# A minibinder for a GntR family transcriptional regulator from Bacillota

Target sequence: MIQLDFQSRVPIYQQLINSFTKLCVTGMLKPDDQLPSVRSLAVELGINPNTIQKAYQQLESQGTIYSVVGKGSFASAHAARAPELLKRAAEKLRLAAGEAAQIGLPKEEALDAVKSAYEEGIK

Starting binder sequence: PEISIKRMIALLFFLENGIGPEDLDEEDKEFLRYIDENDDISNEELQRLGKEFLRRRRERRRRRQ

The two are predicted to dock like this:
Amino acid sequence: MIQLDFQSRVPIYQQLINSFTKLCVTGMLKPDDQLPSVRSLAVELGINPNTIQKAYQQLESQGTIYSVVGKGSFASAHAARAPELLKRAAEKLRLAAGEAAQIGLPKEEALDAVKSAYEEGIK
Amino acid sequence: PEISIKRMIALLFFLENGIGPEDLDEEDKEFLRYIDENDDISNEELQRLGKEFLRRRRERRRRRQ
């Protein structure tokens, strides 16, 4: 959600990157859809435009969006082929499973948790 | 033209609740159009409207089972 959590340990610009990445990778934003301007989004969210500019720059370097000088920023057709996003997700799962195993969570309960999470996200 | 910020918030809300692009039905699209047409809705009101919409959506789908 582009609802910012100022209490989170996750930096605001990273929260923005995560939200836009989800929209682009899932296809909720279609290729070539125009993202809000840095200025408009800064006003709407009540945050420094430099923070949004930093997020957009990172999204562009990752291939999630592209920019056209004088026109703005747009969802990239290559966002759905962002293997770095899938790698990061897989690594987070691996680390969480390792921690659960260290504490003694049974493997079958861990597998059931993953299955449940996928069912909730896919519905 | 730029996508509406309120529409983006609603789309993320759908994703958080397991509704992807292929799951959007005509009522979902009408809700999104309502959001586009009422861009002065506060974010707090949008969140409340979205929660109620999804509650009714779940009830409609439960009855079809």

The structures and binding outcomes described here come from computational prediction rather than measurement.

## Helix 1 and its flanking loops

When introduced into the starting binder, I9V/L11I/G18N is predicted to impair binding severely. Originally, the binder's helix 1 rests Ile9 against target Met1 and Ile2, and Leu11 against target Met28, while Gly18 in the next loop grazes target Ile122. The mutant cannot be placed reliably on the target, so its contacts cannot tell us which replacement is responsible. The starting design remains the running best.

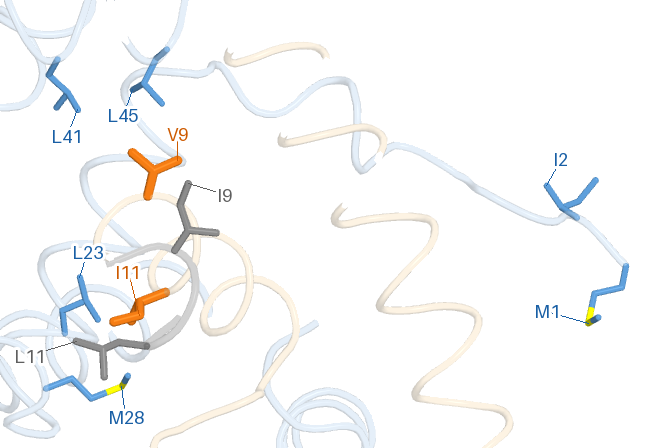
Binder replacements L11I and I9V near target Met1, Ile2 and Met28, with old side chains in gray, new ones in orange and target residues in blue. Here and below, any dashes link polar atoms that lie close in one sampled model; some don't hold up in repeat predictions, and the text doesn't count them.

M8L/G18Y/G20R leaves predicted binding essentially where it was. Leucine at binder position 8 keeps methionine's contacts with target Phe20 and Pro36, and trades Ile2 and Leu23 for Leu29. In the binder's loop, Tyr18 finds no lasting partner, Arg20 only brushes target Met28, and Pro21 loses target Thr26. Position 8 appears to tolerate another aliphatic side chain, but the mutant is not retained.

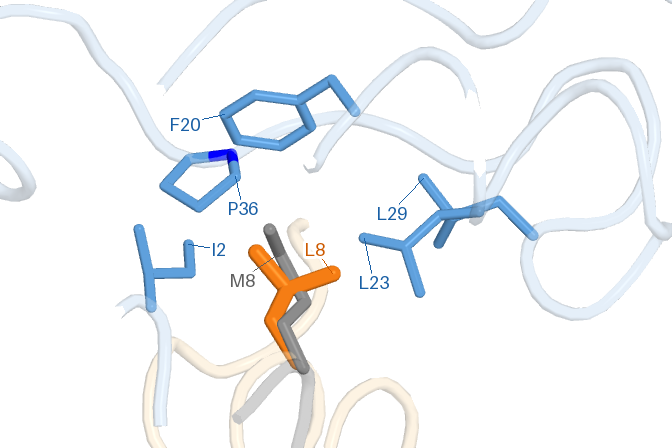
Binder M8L among target Ile2, Phe20, Leu23, Leu29 and Pro36.

The L11F/L12I/L15I mutant is expected to bind far less avidly than the running best. Beside binder Leu11, Leu12 covers target Met1, Ile2, Ser19 and Leu23, and Leu15 covers target Lys22, Leu23, Thr26 and Met28. No dependable complex emerges once these leucines are replaced. All the new side chains are hydrophobic, which suggests that shape matters here as well as nonpolar character.

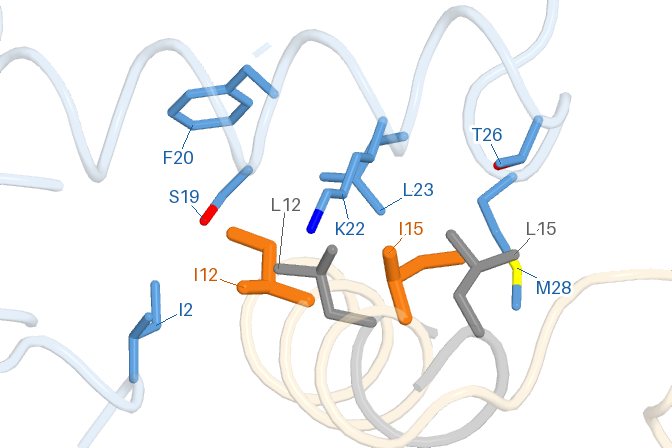
Binder L15I and L12I facing target Ser19, Lys22, Leu23, Thr26 and Met28.

With P1V/K6E/L15V, binding is expected to decrease relative to the running best. Binder Val1 gains a backbone hydrogen bond to target Gln34, but Glu6 turns a salt bridge with target Glu44 into a meeting of like charges, and the shorter Val15 no longer reaches target Thr26. Binder Met8 also loses target Ile2 and Leu23, and binder Glu16 loses its hydrogen bond to target Met1. Repulsion and thinner packing probably outweigh the gain.

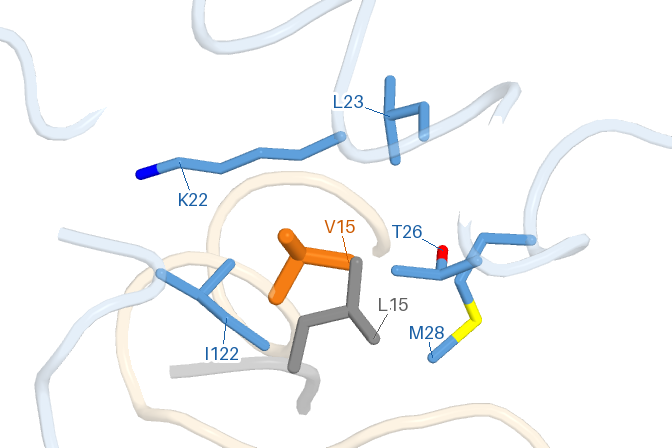
Binder L15V beside target Lys22, Leu23, Thr26 and Met28.

Swapping in L11I/E16K/I19F/L24F leaves a much weaker predicted binder. In the running best, Leu11 and Leu24 lie against target Met28, Ile19 skims it, and Glu16 hydrogen-bonds to the backbone of target Met1. The mutant has no trustworthy bound arrangement. Reshaping so much of the surface around Met28 may be disruptive, though the charge reversal could also contribute.

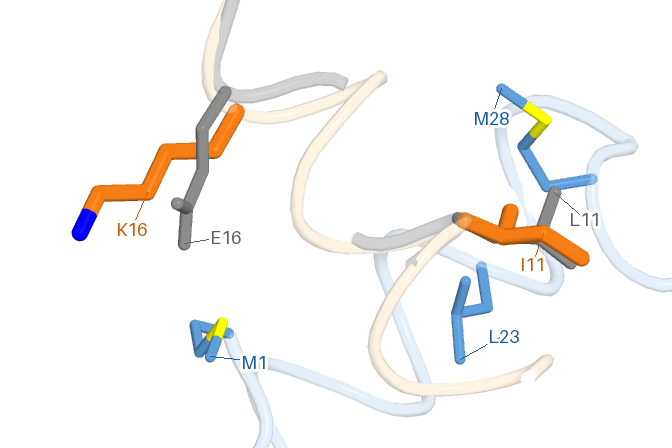
Binder E16K and L11I near target Met1, Leu23 and Met28, with the mutant laid onto the earlier design's pose.

When introduced into this binder, K6F/L12N/E16D/Q47L greatly impairs predicted binding. Binder Phe6 contacts target Glu44 but cannot pair with its charge. Binder Asn12 hydrogen-bonds to the backbone of target Met1 while giving up Ser19 and Leu23, and Leu47 in helix 3 loses a hydrogen bond to target Gln3. Binder Asp16 exchanges target Met1 for a salt bridge with Lys22. A polar residue in the hydrophobic patch is a plausible liability, although its effect is not isolated.

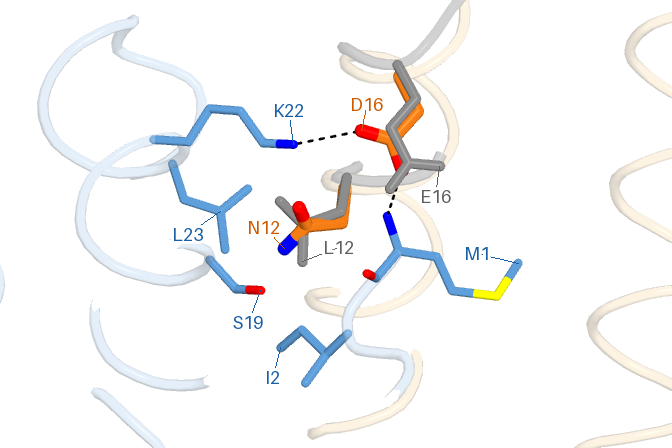
Binder L12N and E16D near target Met1, Ile2, Ser19, Lys22 and Leu23.

## The binder's N-terminus and the face of helix 1

E2P/I9Q/G18R pushes predicted binding upward. Binder Pro2 keeps target Gln34 but gives up the glutamate's contacts with Pro36 and Ser37. Binder Gln9 lets go of target Ile2 and adds a backbone hydrogen bond with Met1, while Arg18 has no stable partner in this model. These contacts do not readily explain the gain, though proline may stiffen the N-terminal loop. This mutant becomes the running best.

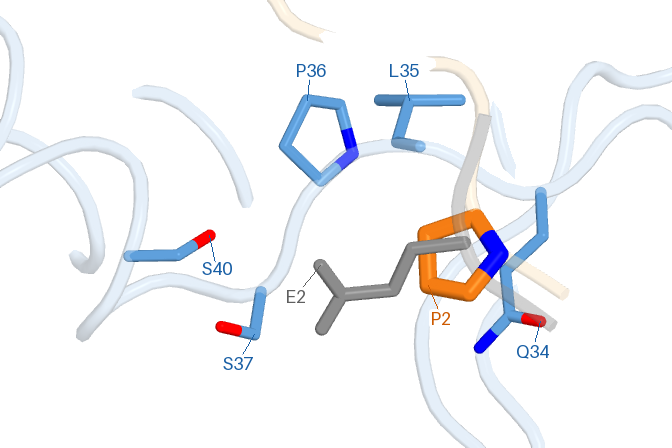
Binder E2P alongside target Gln34, Pro36 and Ser37.

The P1R/L11N/G20A mutant is predicted to bind much less avidly than the running best. Binder positions 1 and 20 remain marginal contacts. Asn11 still meets target Met28 and hydrogen-bonds to its backbone, but binder Leu24 loses its hold on that methionine. The likeliest reading is that a small polar amide covers this nonpolar spot poorly, even with an added hydrogen bond.

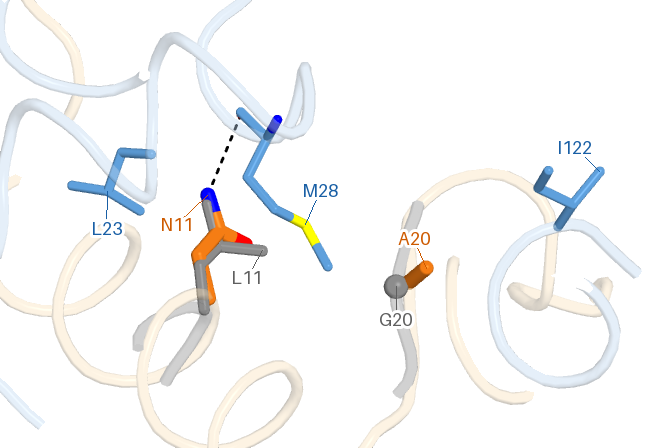
Binder L11N and G20A near target Leu23, Met28 and Ile122.

For I5K/L12F, binding is expected to fall sharply relative to the running best. Binder Ile5 had nestled against target Met1, Pro36, Ser40, Leu41 and Glu44, and Leu12 against the patch around target Leu23. The mutant yields no convincing complex. Lysine may bury a charge despite the nearby glutamate, and phenylalanine may be too bulky; either could account for the loss.

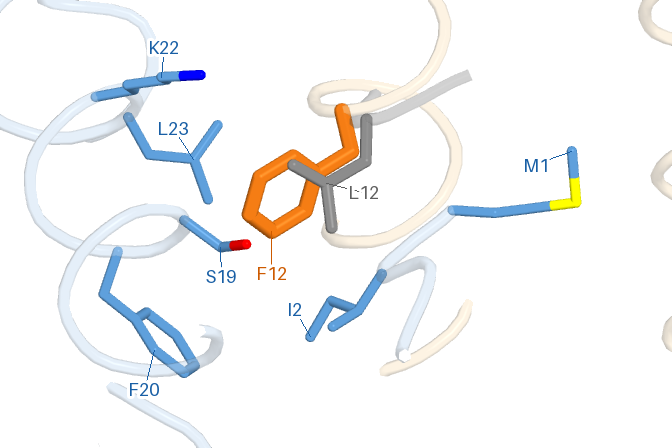
Binder L12F facing target Met1, Ile2, Ser19 and Leu23.

Swapping in M8F/A10L/L24M is predicted to leave a weaker binder. Binder Phe8 keeps target Phe20 but shifts from Pro36 to Leu23. Leu10 only skims target Met1, Met24 preserves the contact with target Met28, and binder Leu12 loses Met1. The rigid ring may fit less well than a flexible aliphatic chain and disturb neighboring packing.

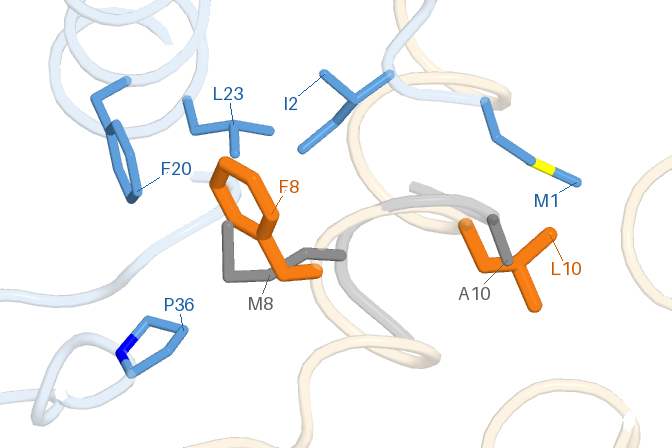
Binder M8F and A10L near target Met1, Phe20, Leu23 and Pro36.

When introduced into this binder, I3V/M8I improves predicted binding. Binder Val3 retains target Leu29 and the backbone hydrogen bond with Gln34, and now touches Asp33 instead of Pro36. Binder Ile8 meets target Phe20 and Pro36, just as methionine did. With so little change in partners, the gain may reflect a snugger fit or isoleucine's lower flexibility. Both replacements join the running best.

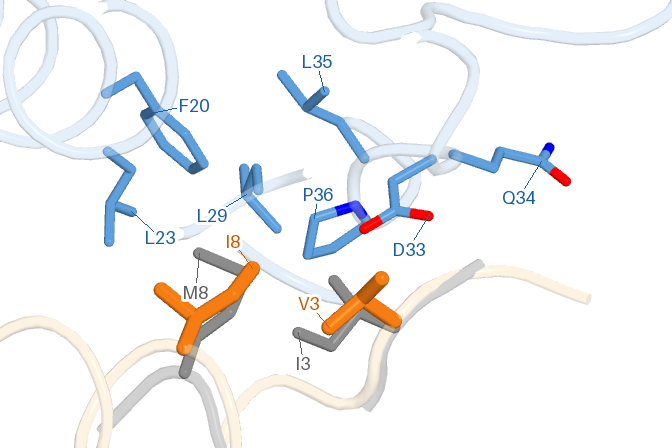
Binder M8I and I3V beside target Phe20, Leu29, Asp33, Gln34 and Pro36.

## The surface around target Lys22 and Met28

L15Y/I19R/D23L/Q47R pushes predicted binding steeply downward. Before the change, binder Leu15 spans target Lys22, Leu23, Thr26 and Met28; Ile19 grazes Met28, Gln47 touches target Met1, and Asp23 has no regular partner. The mutant's position on the target is uncertain. Leu15 is the most engaged of these residues, so crowding by tyrosine is a reasonable but untested explanation.

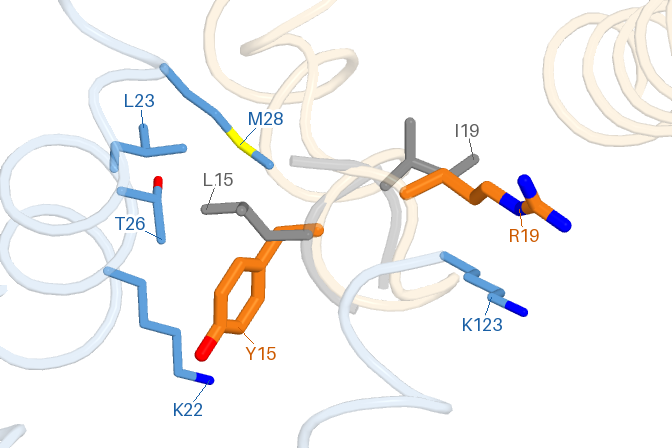
Binder L15Y and I19R near target Lys22, Leu23, Thr26 and Met28.

The L11M/E16D/F53N/R57H mutant is expected to bind more avidly than the running best. Where leucine met only target Met28, the longer, unbranched Met11 also reaches Leu23 and Leu29. Binder Asp16 forms a salt bridge with target Lys22, whereas Glu16 had no consistent partner. Binder positions 53 and 57 stay out of contact, so the gain probably arises in helix 1. All four replacements are carried forward.

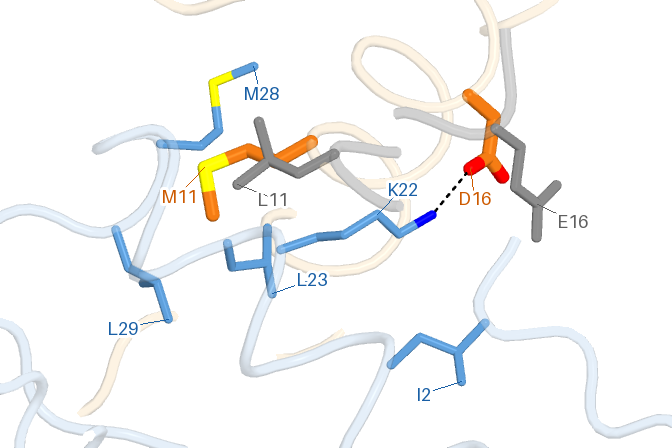
Binder L11M and E16D facing target Lys22, Leu23, Met28 and Leu29.

With V3T/I8F/P21M/N43Q, binding is expected to drop far below that of the running best. The replacements affect binder Val3 against target Leu29 and Asp33, Ile8 against target Ile2, Phe20 and Pro36, Pro21 against target Thr26, Gly27 and Met28, and Asn43, which hydrogen-bonds to target Glu44. No reliable complex is obtained. Phe8 again accompanies a loss, consistent with a poor fit for the ring, but several anchors change together.

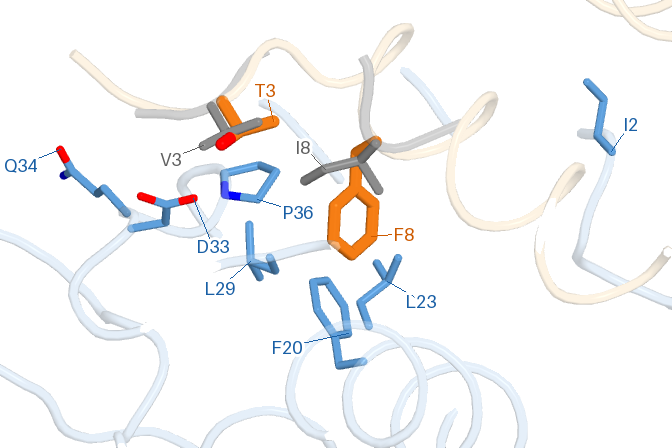
Binder I8F and V3T near target Ile2, Phe20, Leu29, Asp33 and Pro36.

## The loop after helix 1 and the outer helices

Swapping in N17H/P21D/D23N/L46A is predicted to leave a far weaker binder. Binder Asp21 gains a salt bridge with target Lys30 but surrenders proline's packing against Thr26 and Met28. Neutral Asn23 loses the salt bridge that binder Asp23 makes with target Lys123 in the running best. Binder positions 17 and 46 have little or no contact either way. The new charge pair apparently cannot compensate for what the loop gives up.

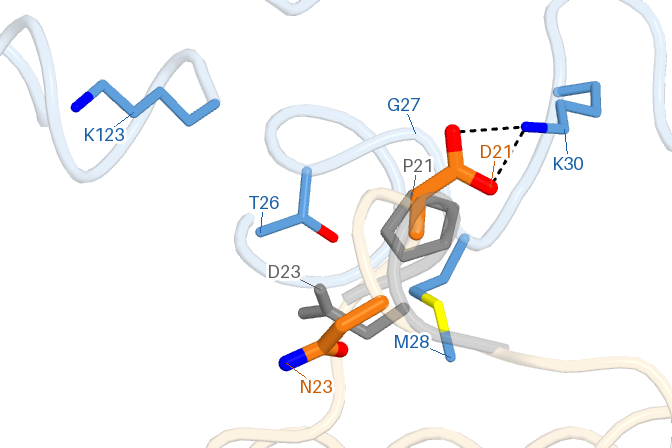
Binder P21D and D23N near target Thr26, Met28, Lys30 and Lys123.

When introduced into this binder, E30R/Y34F/R63A has no appreciable effect on predicted binding. These positions lie in binder helices 2 and 3 and make no persistent target contact before or after replacement, which probably explains their tolerance. The running best is unchanged.

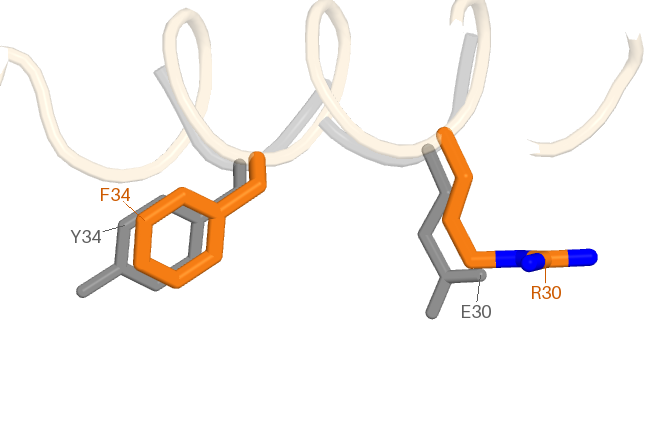
Binder E30R and Y34F, with no target residue close enough to be drawn.

A10G/R18G/I19V pushes predicted binding downward. In the running best, binder Arg18 now forms a salt bridge with target Glu120, and glycine removes it. Binder Gly10 loses a faint contact with target Met1, Val19 still brushes target Met28, and Met11 slips off target Leu29. Both the lost charge pair and a helix loosened by glycine could contribute.

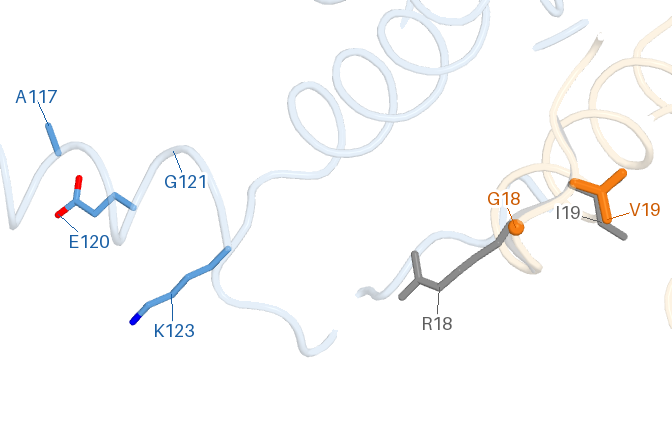
Binder R18G and I19V near target Glu120 and Lys123.

The A10K/L15S/R18N/I19L mutant is predicted to bind far less avidly than the running best. Binder positions 10 and 19 had only glancing contacts, but serine removes most of Leu15's nonpolar surface, and asparagine lacks the charge that paired Arg18 with target Glu120. These are the likely costs, although the mutant cannot be modelled on the target confidently enough to check.

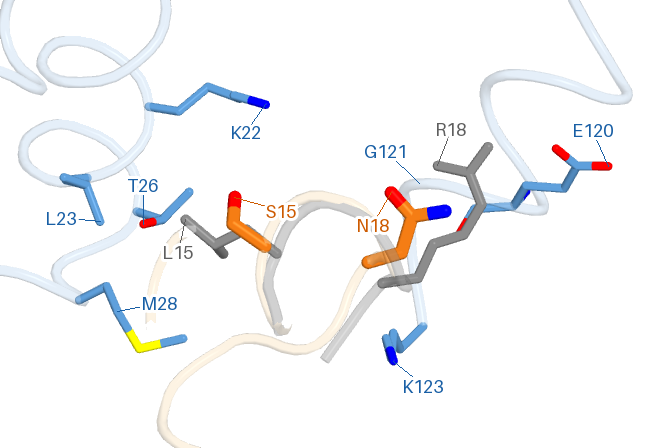
Binder L15S and R18N near target Lys22, Leu23, Met28 and Glu120, with the mutant laid onto the earlier design's pose.

## What the target wants from a binder

The best design overall carries E2P/I3V/M8I/I9Q/L11M/E16D/G18R/F53N/R57H. It is predicted to bind far better than the starting design, and its interface is modelled with confidence.

Final binder sequence: PPVSIKRIQAMLFFLDNRIGPEDLDEEDKEFLRYIDENDDISNEELQRLGKENLRRHRERRRRRQ

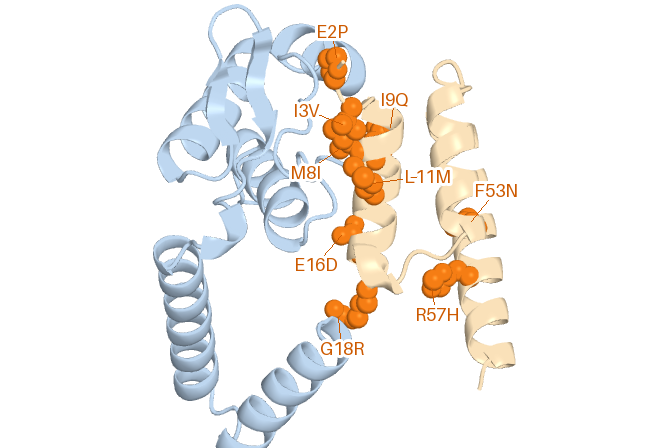
The whole final complex, with the target in pale blue, the binder in pale orange and side chains that differ from the start as orange spheres.

The predictions favor a nonpolar face on binder helix 1: Ile5 against target Pro36 and Leu41, Ile8 against Phe20 and Pro36, Met11 against Leu23, Met28 and Leu29, and leucines at 12 and 15 around Leu23. On one side, binder Val3 packs against target Leu29 and pairs its backbone with Gln34. On the other, binder Phe14, Pro21 and Leu24 help enclose target Met28.

Around this core, the models favor complementary charges: binder Lys6 with target Glu44, Asp16 with Lys22, Arg18 with Glu120, and Asp23 with Lys123. The tested outer positions 30, 34 and 63 appear tolerant.

Because replacements were made in groups, the rules for individual positions are inferences. The predictions argue against aromatic rings at binder positions 8, 11, 12 and 15, polar or charged residues at 5, 11, 12 and 15, and β-branched residues in place of the leucines at 11, 12 and 15. They also discourage an acid facing target Glu44, and giving up close nonpolar packing for an extra hydrogen bond or salt bridge.